# Mutational analysis of a nanobody against dephospho-CoA kinase

Target, dephospho-CoA kinase: MSPIKIALTGGIACGKSNVAQLFENLGTEVISLDELSRQVVVPGSAGLSELVDHFGDSILEADKSLDRKVLREILLDNKANQQLIEDILHPKILEKMQMAIKNSKKSLIIVEIPLLVEKNLAYLFDRAIIIDCNEQNQLKRLIKRENIDKNSAKSLIYTQTSAENRLKLADQLPIDVIENNSEIFELKQKVQNLYQKLINL

Starting nanobody (numbered sequentially along the chain): EVQLVESGGGLVQPGRSLTLSCAASGFINSDFKMGWYRQAPGKQRELVAAIKDGRTYYADSVKGRFTISRDNAKNSIYLQMNSLRPEDTALYYCAARVFILDEFTDYWGQGTQVTVSS

Predicted complex (target, then binder):
Amino acid sequence: MSPIKIALTGGIACGKSNVAQLFENLGTEVISLDELSRQVVVPGSAGLSELVDHFGDSILEADKSLDRKVLREILLDNKANQQLIEDILHPKILEKMQMAIKNSKKSLIIVEIPLLVEKNLAYLFDRAIIIDCNEQNQLKRLIKRENIDKNSAKSLIYTQTSAENRLKLADQLPIDVIENNSEIFELKQKVQNLYQKLINL
Amino acid sequence: EVQLVESGGGLVQPGRSLTLSCAASGFINSDFKMGWYRQAPGKQRELVAAIKDGRTYYADSVKGRFTISRDNAKNSIYLQMNSLRPEDTALYYCAARVFILDEFTDYWGQGTQVTVSS
């Protein structure tokens, strides 16, 4: 039986990684789309081989792993390179996600996708979990975590999509919202309650 | 390698306007955050304005006077600075934050001097 596919997203510094860890501790399979993106270009992968076919061995480190700095410079050289790299990697990332789902023995799989709304990826999932918190907590957490000034922290908050815009995901798929404005104990209870809901679907 | 080149700085009288430009070599997608920072002598570098995906942010000290904009066709950002004050005197830097292959890389320009003198 295929697991329920759940996207996990939310506002910056609202505790997505804490929620992901709490679900994992409860027995949910959790994967990161960013981690899948890394896996499709490891030595021996079709992704890396195809990139080498297009750009040459100059994109490799001495140990045959991807030289991420060189690939970044190629990507930033022009739009055509960016599109080509995307066309090579995007299908392989999706295939890897689908294989992880197919091979899962768990009833739930959560995929961590910070840019779910911005990249229009909701169609890939059965449900979404949205982690929200108020701006005051976002500012406190960003300033402390990143050791940055208040204006820099505000710029990170205000240049990403709004909490209201994330809630519009409800037009596309079922959503569950976890508000993370309090202590870790209260977050743990909210996650545990949501987990019970999700396993009884 | 991506290079950011600022221009448009100079000496201006208080109350006047100035437009800074930053041209990036290569291609920087609108998804990547770009912005303007400034550093006055003896002070720490501070954020002035930022833009990502059409969304903008301004430091309180410049809000209402400065406007950031981006021209994707020219791979450039601009800072329109109106009602300039002596305290706006600083070296102004263009910056871009690029996220590719799950890694952040920051690029900085060499800066353009703005001096507001009565």
């Amino acid at each position: 039986m295929s697991p329920i596919k759940i996207a996990l997203t939310g506002g910056i510094a609202c505790g997505k990684s804490n929620v992901a860890q709490l679900f994992e501790n409860l027995g949910t399979e959790v994967i990161s789309l960013d981690e899948l993106s890394r896996q499709v270009v490891v030595p021996g992968s079709a992704g890396l081989s195809e990139l080498v076919d297009h750009f040459g061995d100059s994109i490799l480190e001495a140990d045959k792993s991807l030289d991420r700095k060189v690939l970044r410079e190629i990507l930033l050289d022009n739009k055509a390179n960016q599109q080509l790299i995307e066309d090579i990697l995007h299908p392989k990332i999706l295939e890897k996600m689908q294989m992880a789902i197919k091979n899962s023995k768990k009833s739930l799989i959560i995929v961590e996708i910070p840019l779910l709304v911005e990249k229009n990826l909701a169609y890939l999932f059965d449900r979404a979990i949205i982690i929200d918190c108020n701006e005051q907590n976002q500012l406190k957490r960003l300033i402390k975590r990143e050791n940055i000034d208040k204006n820099s922290a505000k710029s990170l908050i205000y240049t990403q999509t709004s909490a209201e815009n994330r809630l519009k995901l409800a037009d596309q798929l079922p959503i569950d919202v976890i508000e993370n404005n309090s202590e870790i104990f209260e977050l743990k209870q909210k996650v545990q309650n949501l987990y019970q809901k999700l396993i009884n679907l | 390698e991506v290079q950011l080149v600022e221009s448009g700085g100079g000496l201006v009288q208080p109350g006047r306007s100035l437009t800074l430009s930053c041209a990036a070599s290569g291609f920087i997608n609108s998804d990547f955050k770009m912005g303007w920072y400034r550093q006055a002598p003896g002070k720490q570098r501070e954020l002035v304005a930022a833009i990502k995906d059409g969304r903008t942010y301004y430091a309180d000290s410049v809000k209402g006077r400065f406007t950031i904009s981006r021209d994707n066709a020219k791979n450039s950002i601009y800072l329109q600075m109106n009602s300039l004050r002596p305290e706006d005197t600083a070296l102004y830097y263009c910056a871009a934050r690029v996220f590719i292959l799950d890694e952040f890389t920051d690029y900085w320009g060499q800066g353009t001097q703005v001096t507001v003198s009565s």

All structures and binding outcomes described here are predictions from modelled complexes, not measurements.

## 1. Mutant I100M/D102R/T105W

The starting nanobody serves as the first reference. In its CDR3, Ile100 rests against target Arg72, Leu75 and Leu76, Asp102 forms a salt bridge with target Arg38, and Thr105 hydrogen-bonds to target Arg72.

Prediction places I100M/D102R/T105W below the reference. No reliable binding mode emerges. An arginine facing target Arg38 could turn attraction into repulsion, but the three effects cannot be separated.

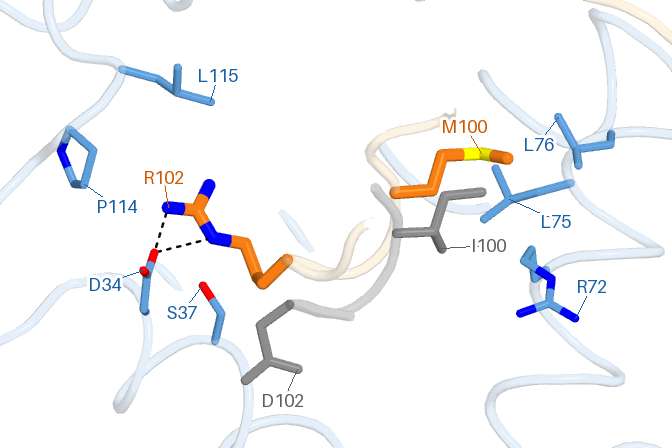
D102R and I100M near target Asp34, Arg72, Leu75 and Leu76, with old side chains gray, new ones orange and target residues blue. In every panel, a dashed line is a polar contact in that particular model; the text counts only contacts that most of the models share.

## 2. Mutant D31E/E103R/Y107F

Binder Asp31 and Glu103 form salt bridges with target Lys119 and Arg72, respectively, while binder Tyr107 lies against target Leu76.

The set D31E/E103R/Y107F is predicted to underperform the reference. Its contacts are uncertain. Charge reversal beside target Arg72 is a plausible cause, although the two conservative mutations may contribute.

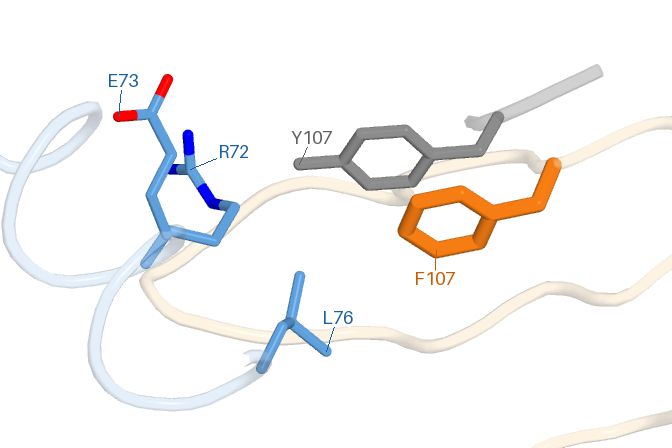
Y107F beside target Arg72, Glu73 and Leu76.

## 3. Mutant N29I/R55I

Asn29 in CDR1 only grazes target Gln82. Arg55 in CDR2 lies along target Thr159 and Gln160, hydrogen-bonding to the latter's backbone.

Introduced into this binder, N29I/R55I is a large setback for predicted binding. The mutant cannot be placed with confidence. Isoleucine's side chain cannot donate the arginine's hydrogen bond, which may explain part of the loss.

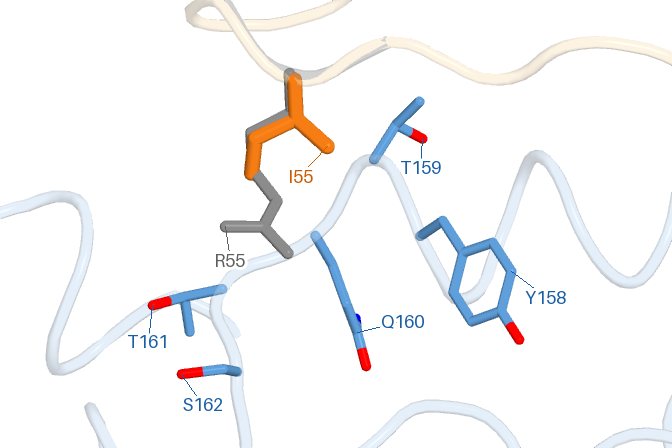
R55I overlaid on the reference pose, near target Thr159, Gln160 and Thr161.

## 4. Mutant R55A/Y57L

Both mutations fall in CDR2, where Arg55 engages the target loop at Gln160. Binder Tyr57 hydrogen-bonds to target Asn151 and also covers Lys154, Ser155 and Tyr158 on the same helix.

Of the reference and R55A/Y57L, the better predicted binder is the reference. The new interface is unresolved, but two smaller, nonpolar side chains would presumably sacrifice both hydrogen bonding and contact area.

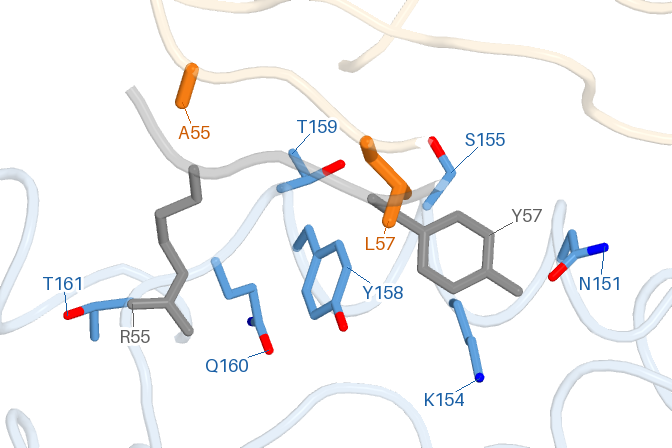
Y57L and R55A with target Asn151, Tyr158, Thr159 and Gln160.

## 5. Mutant Y57W

Here binder Tyr57 changes alone, exchanging the phenol that bonds to target Asn151 for a larger indole.

In complex with the target, Y57W is expected to reduce affinity sharply. Modelling yields no dependable pose. Aromatic character alone appears insufficient, suggesting that this helix suits tyrosine's shape, its hydroxyl or both.

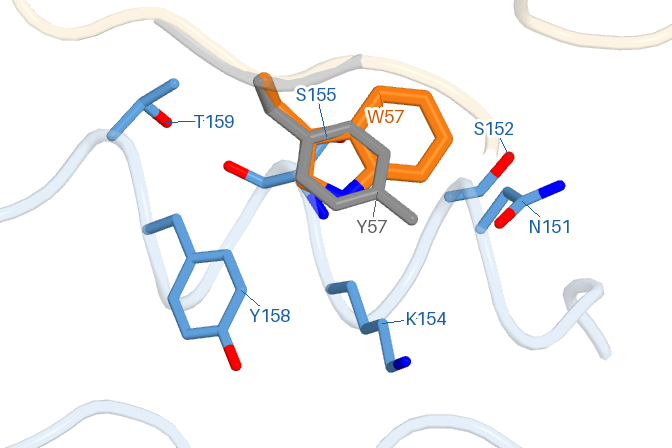
Y57W overlaid on the reference pose, near target Asn151, Lys154, Ser155 and Tyr158.

## 6. Mutant F27E/E103S

Phe27 in CDR1 sits against target Asn78, Lys79 and Gln82 and shares a main-chain hydrogen bond with target Leu76. Binder Glu103 pairs with target Arg72.

Modelling ranks F27E/E103S far below the reference. The complex is poorly defined. Removing an aromatic ring and a salt-bridge partner together may weaken the hold of both CDR1 and CDR3.

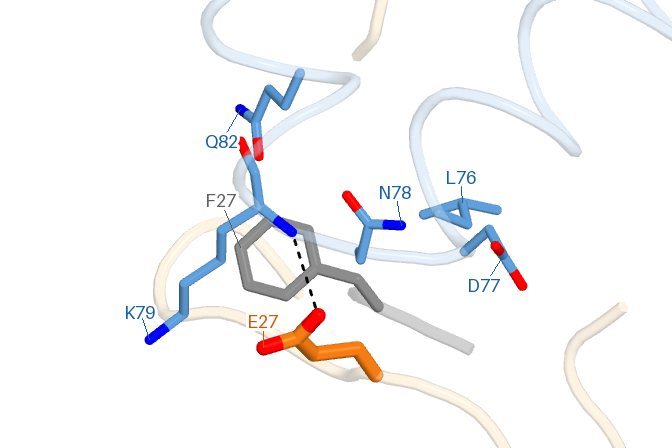
F27E beside target Leu76, Asn78, Lys79 and Gln82.

## 7. Mutant F27Y/V98Y/D102Q

Binder Phe27 contacts the target around Lys79. In CDR3, Val98 touches target Leu76 and Asp102 pairs with target Arg38.

F27Y/V98Y/D102Q is computed to underperform the reference by a wide margin. New contacts cannot be assigned. Crowding at binder position 98 or loss of charge at 102 could be responsible, and no single mutation can be blamed.

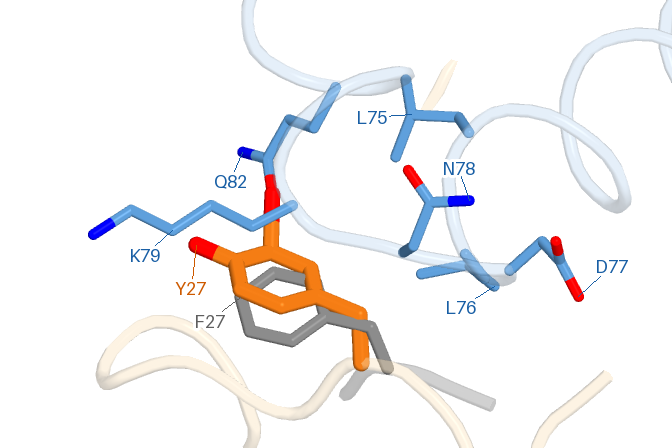
F27Y with target Leu75, Leu76, Asn78, Lys79 and Gln82.

## 8. Mutant F27L

This single mutation replaces the ring of binder Phe27, which meets target Asn78, Lys79 and Gln82, with a branched aliphatic group.

For predicted binding, F27L is a major setback. Although no trustworthy pose is available, the result suggests that hydrophobicity is not enough. A broad, flat ring probably covers this patch better than leucine can.

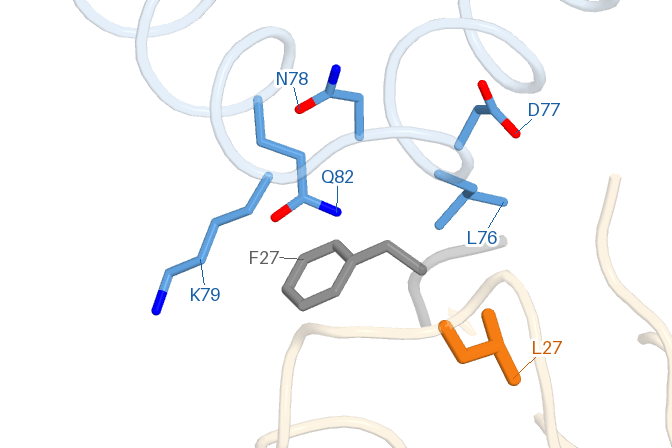
F27L beside target Asn78, Lys79 and Gln82.

## 9. Mutant N29D/V98L/L101Y

Binder Asn29 lies at the edge of target Gln82, and binder Val98 meets target Leu76. Leu101 in CDR3 nestles against target Arg68 and Leu71, its backbone hydrogen-bonding to that arginine.

Between N29D/V98L/L101Y and the reference, the predictions strongly prefer the reference. The mutant's placement is uncertain. Two enlarged CDR3 side chains may fit poorly against the target helix, though the added charge could also matter.

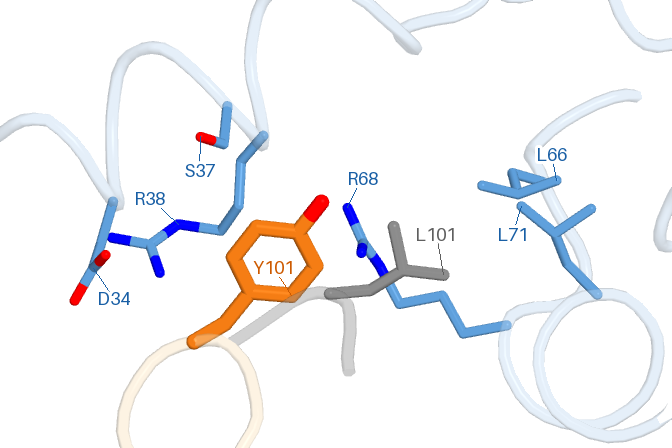
L101Y overlaid on the reference pose, near target Arg38, Arg68 and Leu71.

## 10. Mutant Y57R/T105R/Y107L

Binder Tyr57 and Thr105 hydrogen-bond to target Asn151 and Arg72, respectively, and binder Tyr107 leans on target Leu76.

Y57R/T105R/Y107L is predicted to be strongly affinity-reducing. No convincing complex forms in the model. The new arginines would lie near target Lys154 and Arg72, so repulsion may compound the loss of two aromatic rings.

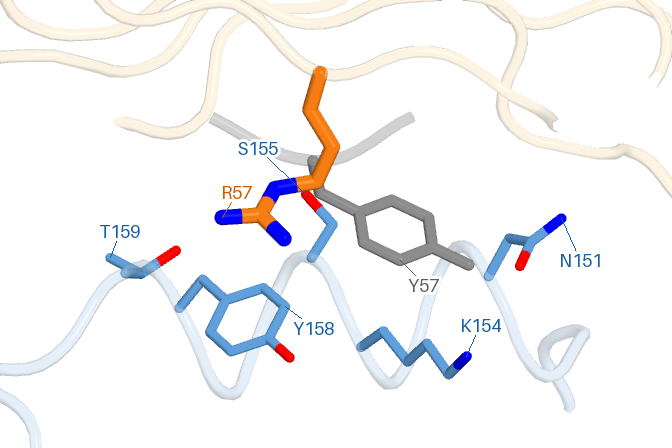
Y57R with target Asn151, Lys154, Ser155 and Tyr158.

## 11. Mutant R55Y/D102M/E103D

Binder Arg55 bonds to the backbone of target Gln160, while the CDR3 acids Asp102 and Glu103 pair with target Arg38 and Arg72.

Computation places R55Y/D102M/E103D far beneath the reference. Its geometry remains unsettled. Methionine removes one charge, aspartate shortens the reach of another and tyrosine replaces a flexible hydrogen-bond donor, so several polar contacts may suffer together.

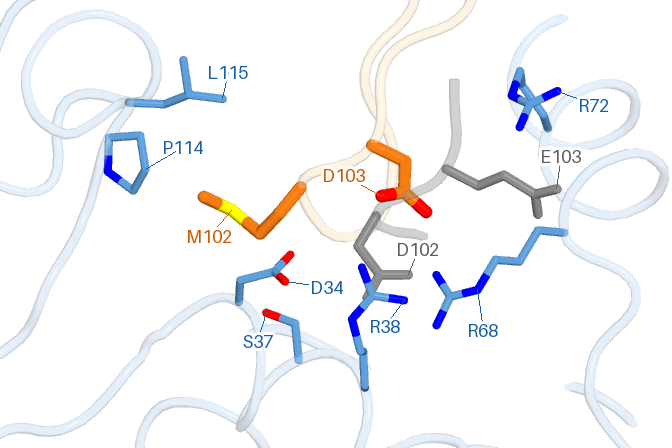
D102M and E103D near target Asp34, Arg38, Arg68 and Arg72.

## 12. Mutant Y57Q

Binder Tyr57, which spans the target helix from Asn151 to Tyr158, becomes a polar residue without a ring.

Y57Q falls far short of the reference in predicted binding, and its contacts cannot be read reliably. Taken with Y57W, this suggests that neither hydrogen-bonding capacity nor a ring suffices, and that their particular arrangement in tyrosine matters.

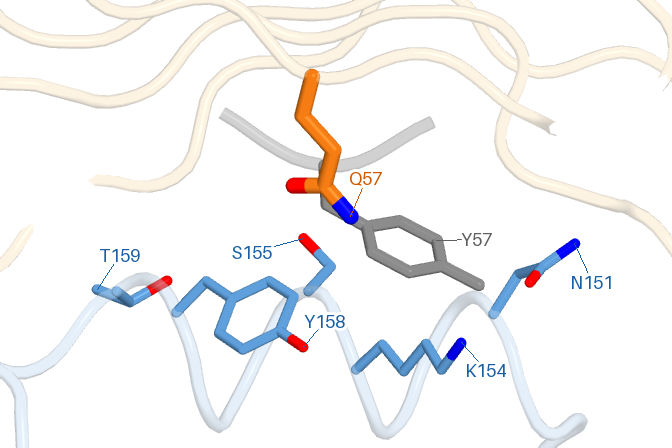
Y57Q beside target Asn151, Lys154, Ser155 and Tyr158.

## 13. Mutant G26R/Y57W/Y107P

Gly26 in CDR1 makes only marginal contact with target Leu76 and Asp77. Binder Tyr57 covers the target helix around Ser155, and binder Tyr107 touches target Leu76.

Introducing G26R/Y57W/Y107P is a severe setback for modelled binding. No pose is well supported. Y57W is already highly unfavorable alone and could account for the result, leaving the other two effects unknown.

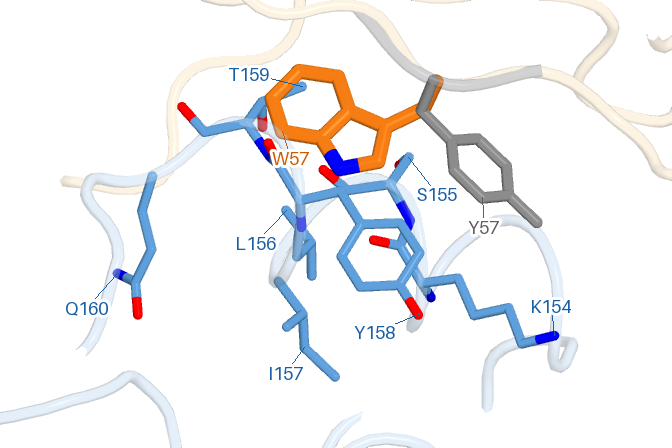
Y57W overlaid on the reference pose, near target Lys154, Ser155, Tyr158 and Thr159.

## 14. Mutant F27Y/A59V/T105S

Binder Phe27 lies against target Asn78, Lys79 and Gln82. Ala59 in CDR2 scarcely reaches target Asn151, and binder Thr105 hydrogen-bonds to target Arg72.

Of the reference and F27Y/A59V/T105S, the better predicted binder is the mutant, by a wide margin, and it becomes the reference.

Tyr27 and Ser105 preserve their predecessors' contacts, while Val59 now packs against target Asn151. Elsewhere, binder Asn29 gains a hydrogen bond to target Gln82, and binder Phe32 meets target Leu76. Valine plausibly fills space that alanine leaves open, and tyrosine retains the ring that leucine lacks, but the gain belongs to the combination.

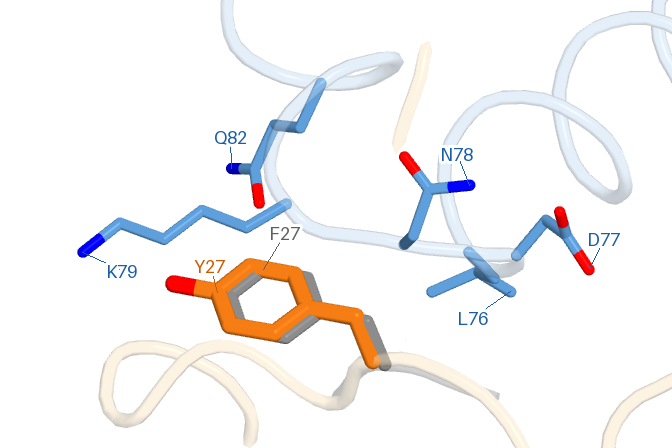
F27Y beside target Leu76, Asn78, Lys79 and Gln82.

## 15. Mutant N29S/S105T

In the new reference, binder Asn29 and Ser105 hydrogen-bond to target Gln82 and Arg72, respectively. These mutations shorten the first side chain and restore threonine at the second position.

N29S/S105T is predicted to enhance affinity, and both mutations are carried forward.

Ser29 only brushes target Gln82, whereas Thr105 keeps the bond to target Arg72. That arginine also gains packing from binder Val98 and a hydrogen bond from binder Tyr107, and binder Asp102 adds a salt bridge to target Arg68. In exchange, binder Phe32 and Ile100 lose their packing against target Leu76, as does binder Leu101 against target Leu71. A closer fit around target Arg72 may outweigh these losses, although neither mutation is tested alone.

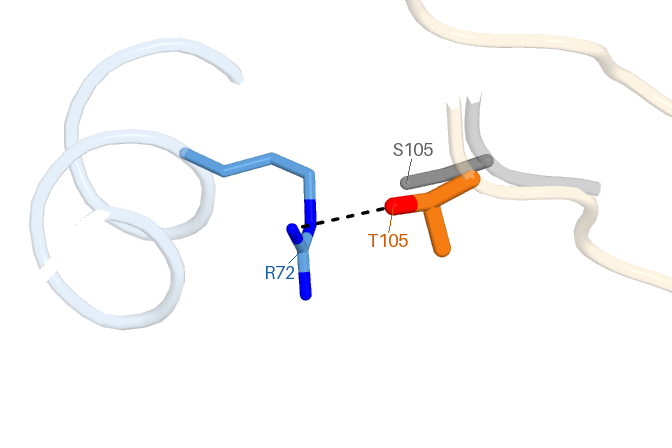
S105T beside target Arg72.

## 16. Mutant F32Y

Phe32 in CDR1 now makes only glancing contact with target Leu75 and Leu76, and the mutation adds a hydroxyl to its ring.

Prediction places F32Y level with the reference, which is retained. Tyr32 is equally peripheral to both leucines, so the hydroxyl apparently finds neither a partner nor an obstacle.

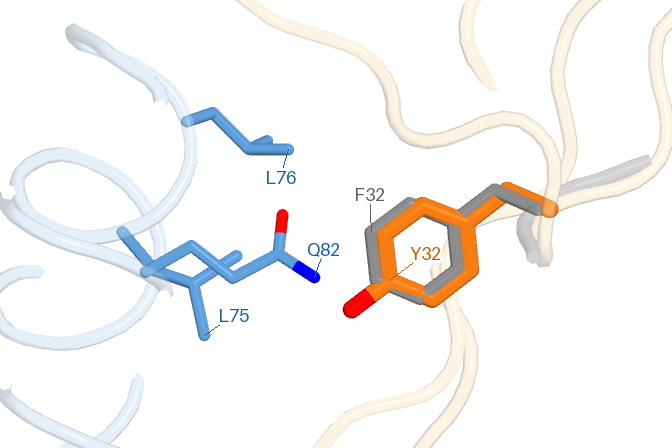
F32Y near target Leu75, Leu76 and Gln82.

## 17. Mutant I100F

Ile100 in CDR3 rests against target Arg72 and Leu75. The mutation supplies a larger, aromatic side chain.

I100F is predicted to outperform the reference and replaces it. Phe100 keeps both contacts and also reaches target Leu71 and Ile85. The ring probably fills this hydrophobic patch more completely, burying surface beyond isoleucine's reach. The gain comes despite binder Asp102 losing its salt bridge to target Arg68 and approaching the like-charged target Asp34.

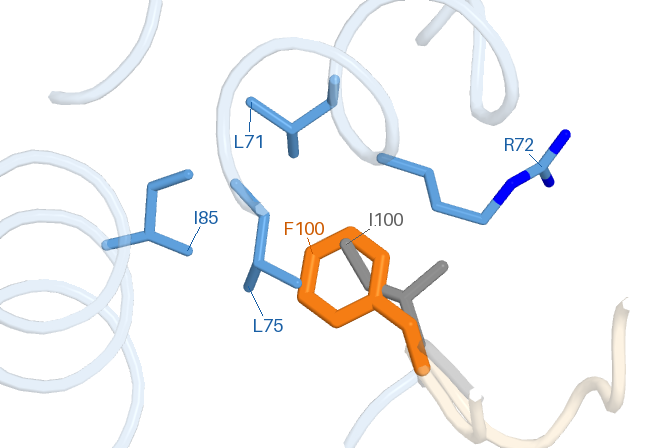
I100F among target Leu71, Arg72, Leu75 and Ile85.

## 18. Mutant T105Q

Binder Thr105 touches and hydrogen-bonds to target Arg72. Glutamine offers a longer side chain that is also polar and uncharged.

Introduced into this binder, T105Q is neutral for predicted binding, and threonine stays. Gln105 makes the same contacts, suggesting that an amide can serve the arginine about as well as a hydroxyl.

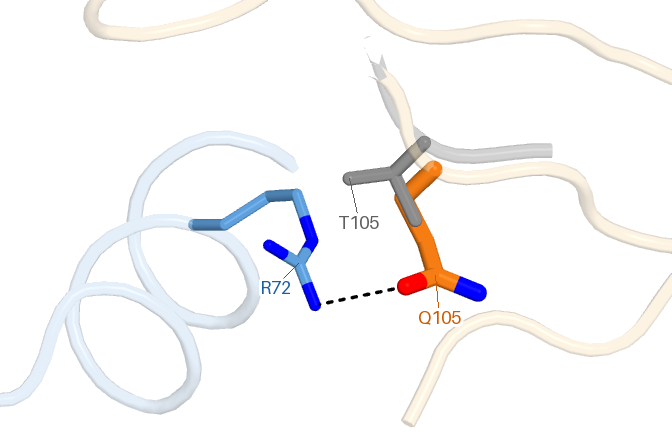
T105Q beside target Arg72.

## The resulting design and the target's preferences

The best design is mutant 17, which carries F27Y/N29S/A59V/I100F relative to the starting nanobody. It is predicted to bind far better than the start, with a confidently modelled interface.

Final sequence: EVQLVESGGGLVQPGRSLTLSCAASGYISSDFKMGWYRQAPGKQRELVAAIKDGRTYYVDSVKGRFTISRDNAKNSIYLQMNSLRPEDTALYYCAARVFFLDEFTDYWGQGTQVTVSS

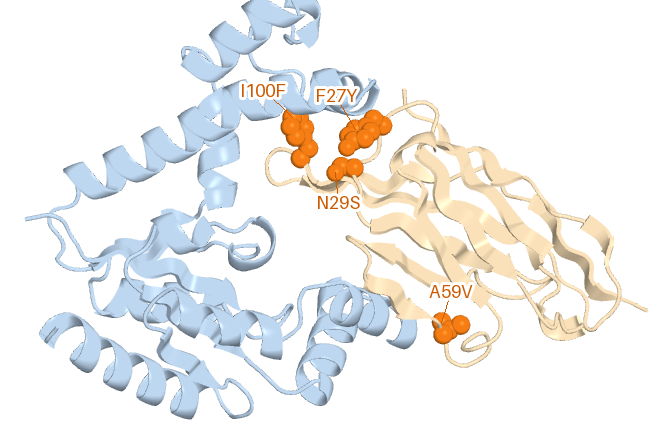
The final complex, with the target pale blue, the binder pale orange and side chains that differ from the start as orange spheres.

In CDR3, the predictions favor hydrophobic packing bordered by polar partners for the target's arginines. Phenylalanine at binder position 100 covers target Leu71, Leu75 and Ile85, flanked by binder Val98 and Leu101. Target Arg72 is served by binder Tyr107 and an uncharged polar residue at 105, while binder Asp102 pairs with target Arg38.

In CDR1, they favor phenylalanine or tyrosine at 27, and either ring is tolerated at 32. In CDR2, they favor tyrosine at 57 against the helix bearing target Asn151. Binder Val59 and Arg55 extend that contact, although their support comes only from combined mutations.

The clearest changes to avoid are leucine at binder position 27 and tryptophan or glutamine at 57, each of which alone greatly weakens predicted binding. With less certainty, the predictions also disfavor removing the acid at 102, enlarging the residues at 98 and 101, and introducing arginine opposite the target's basic residues.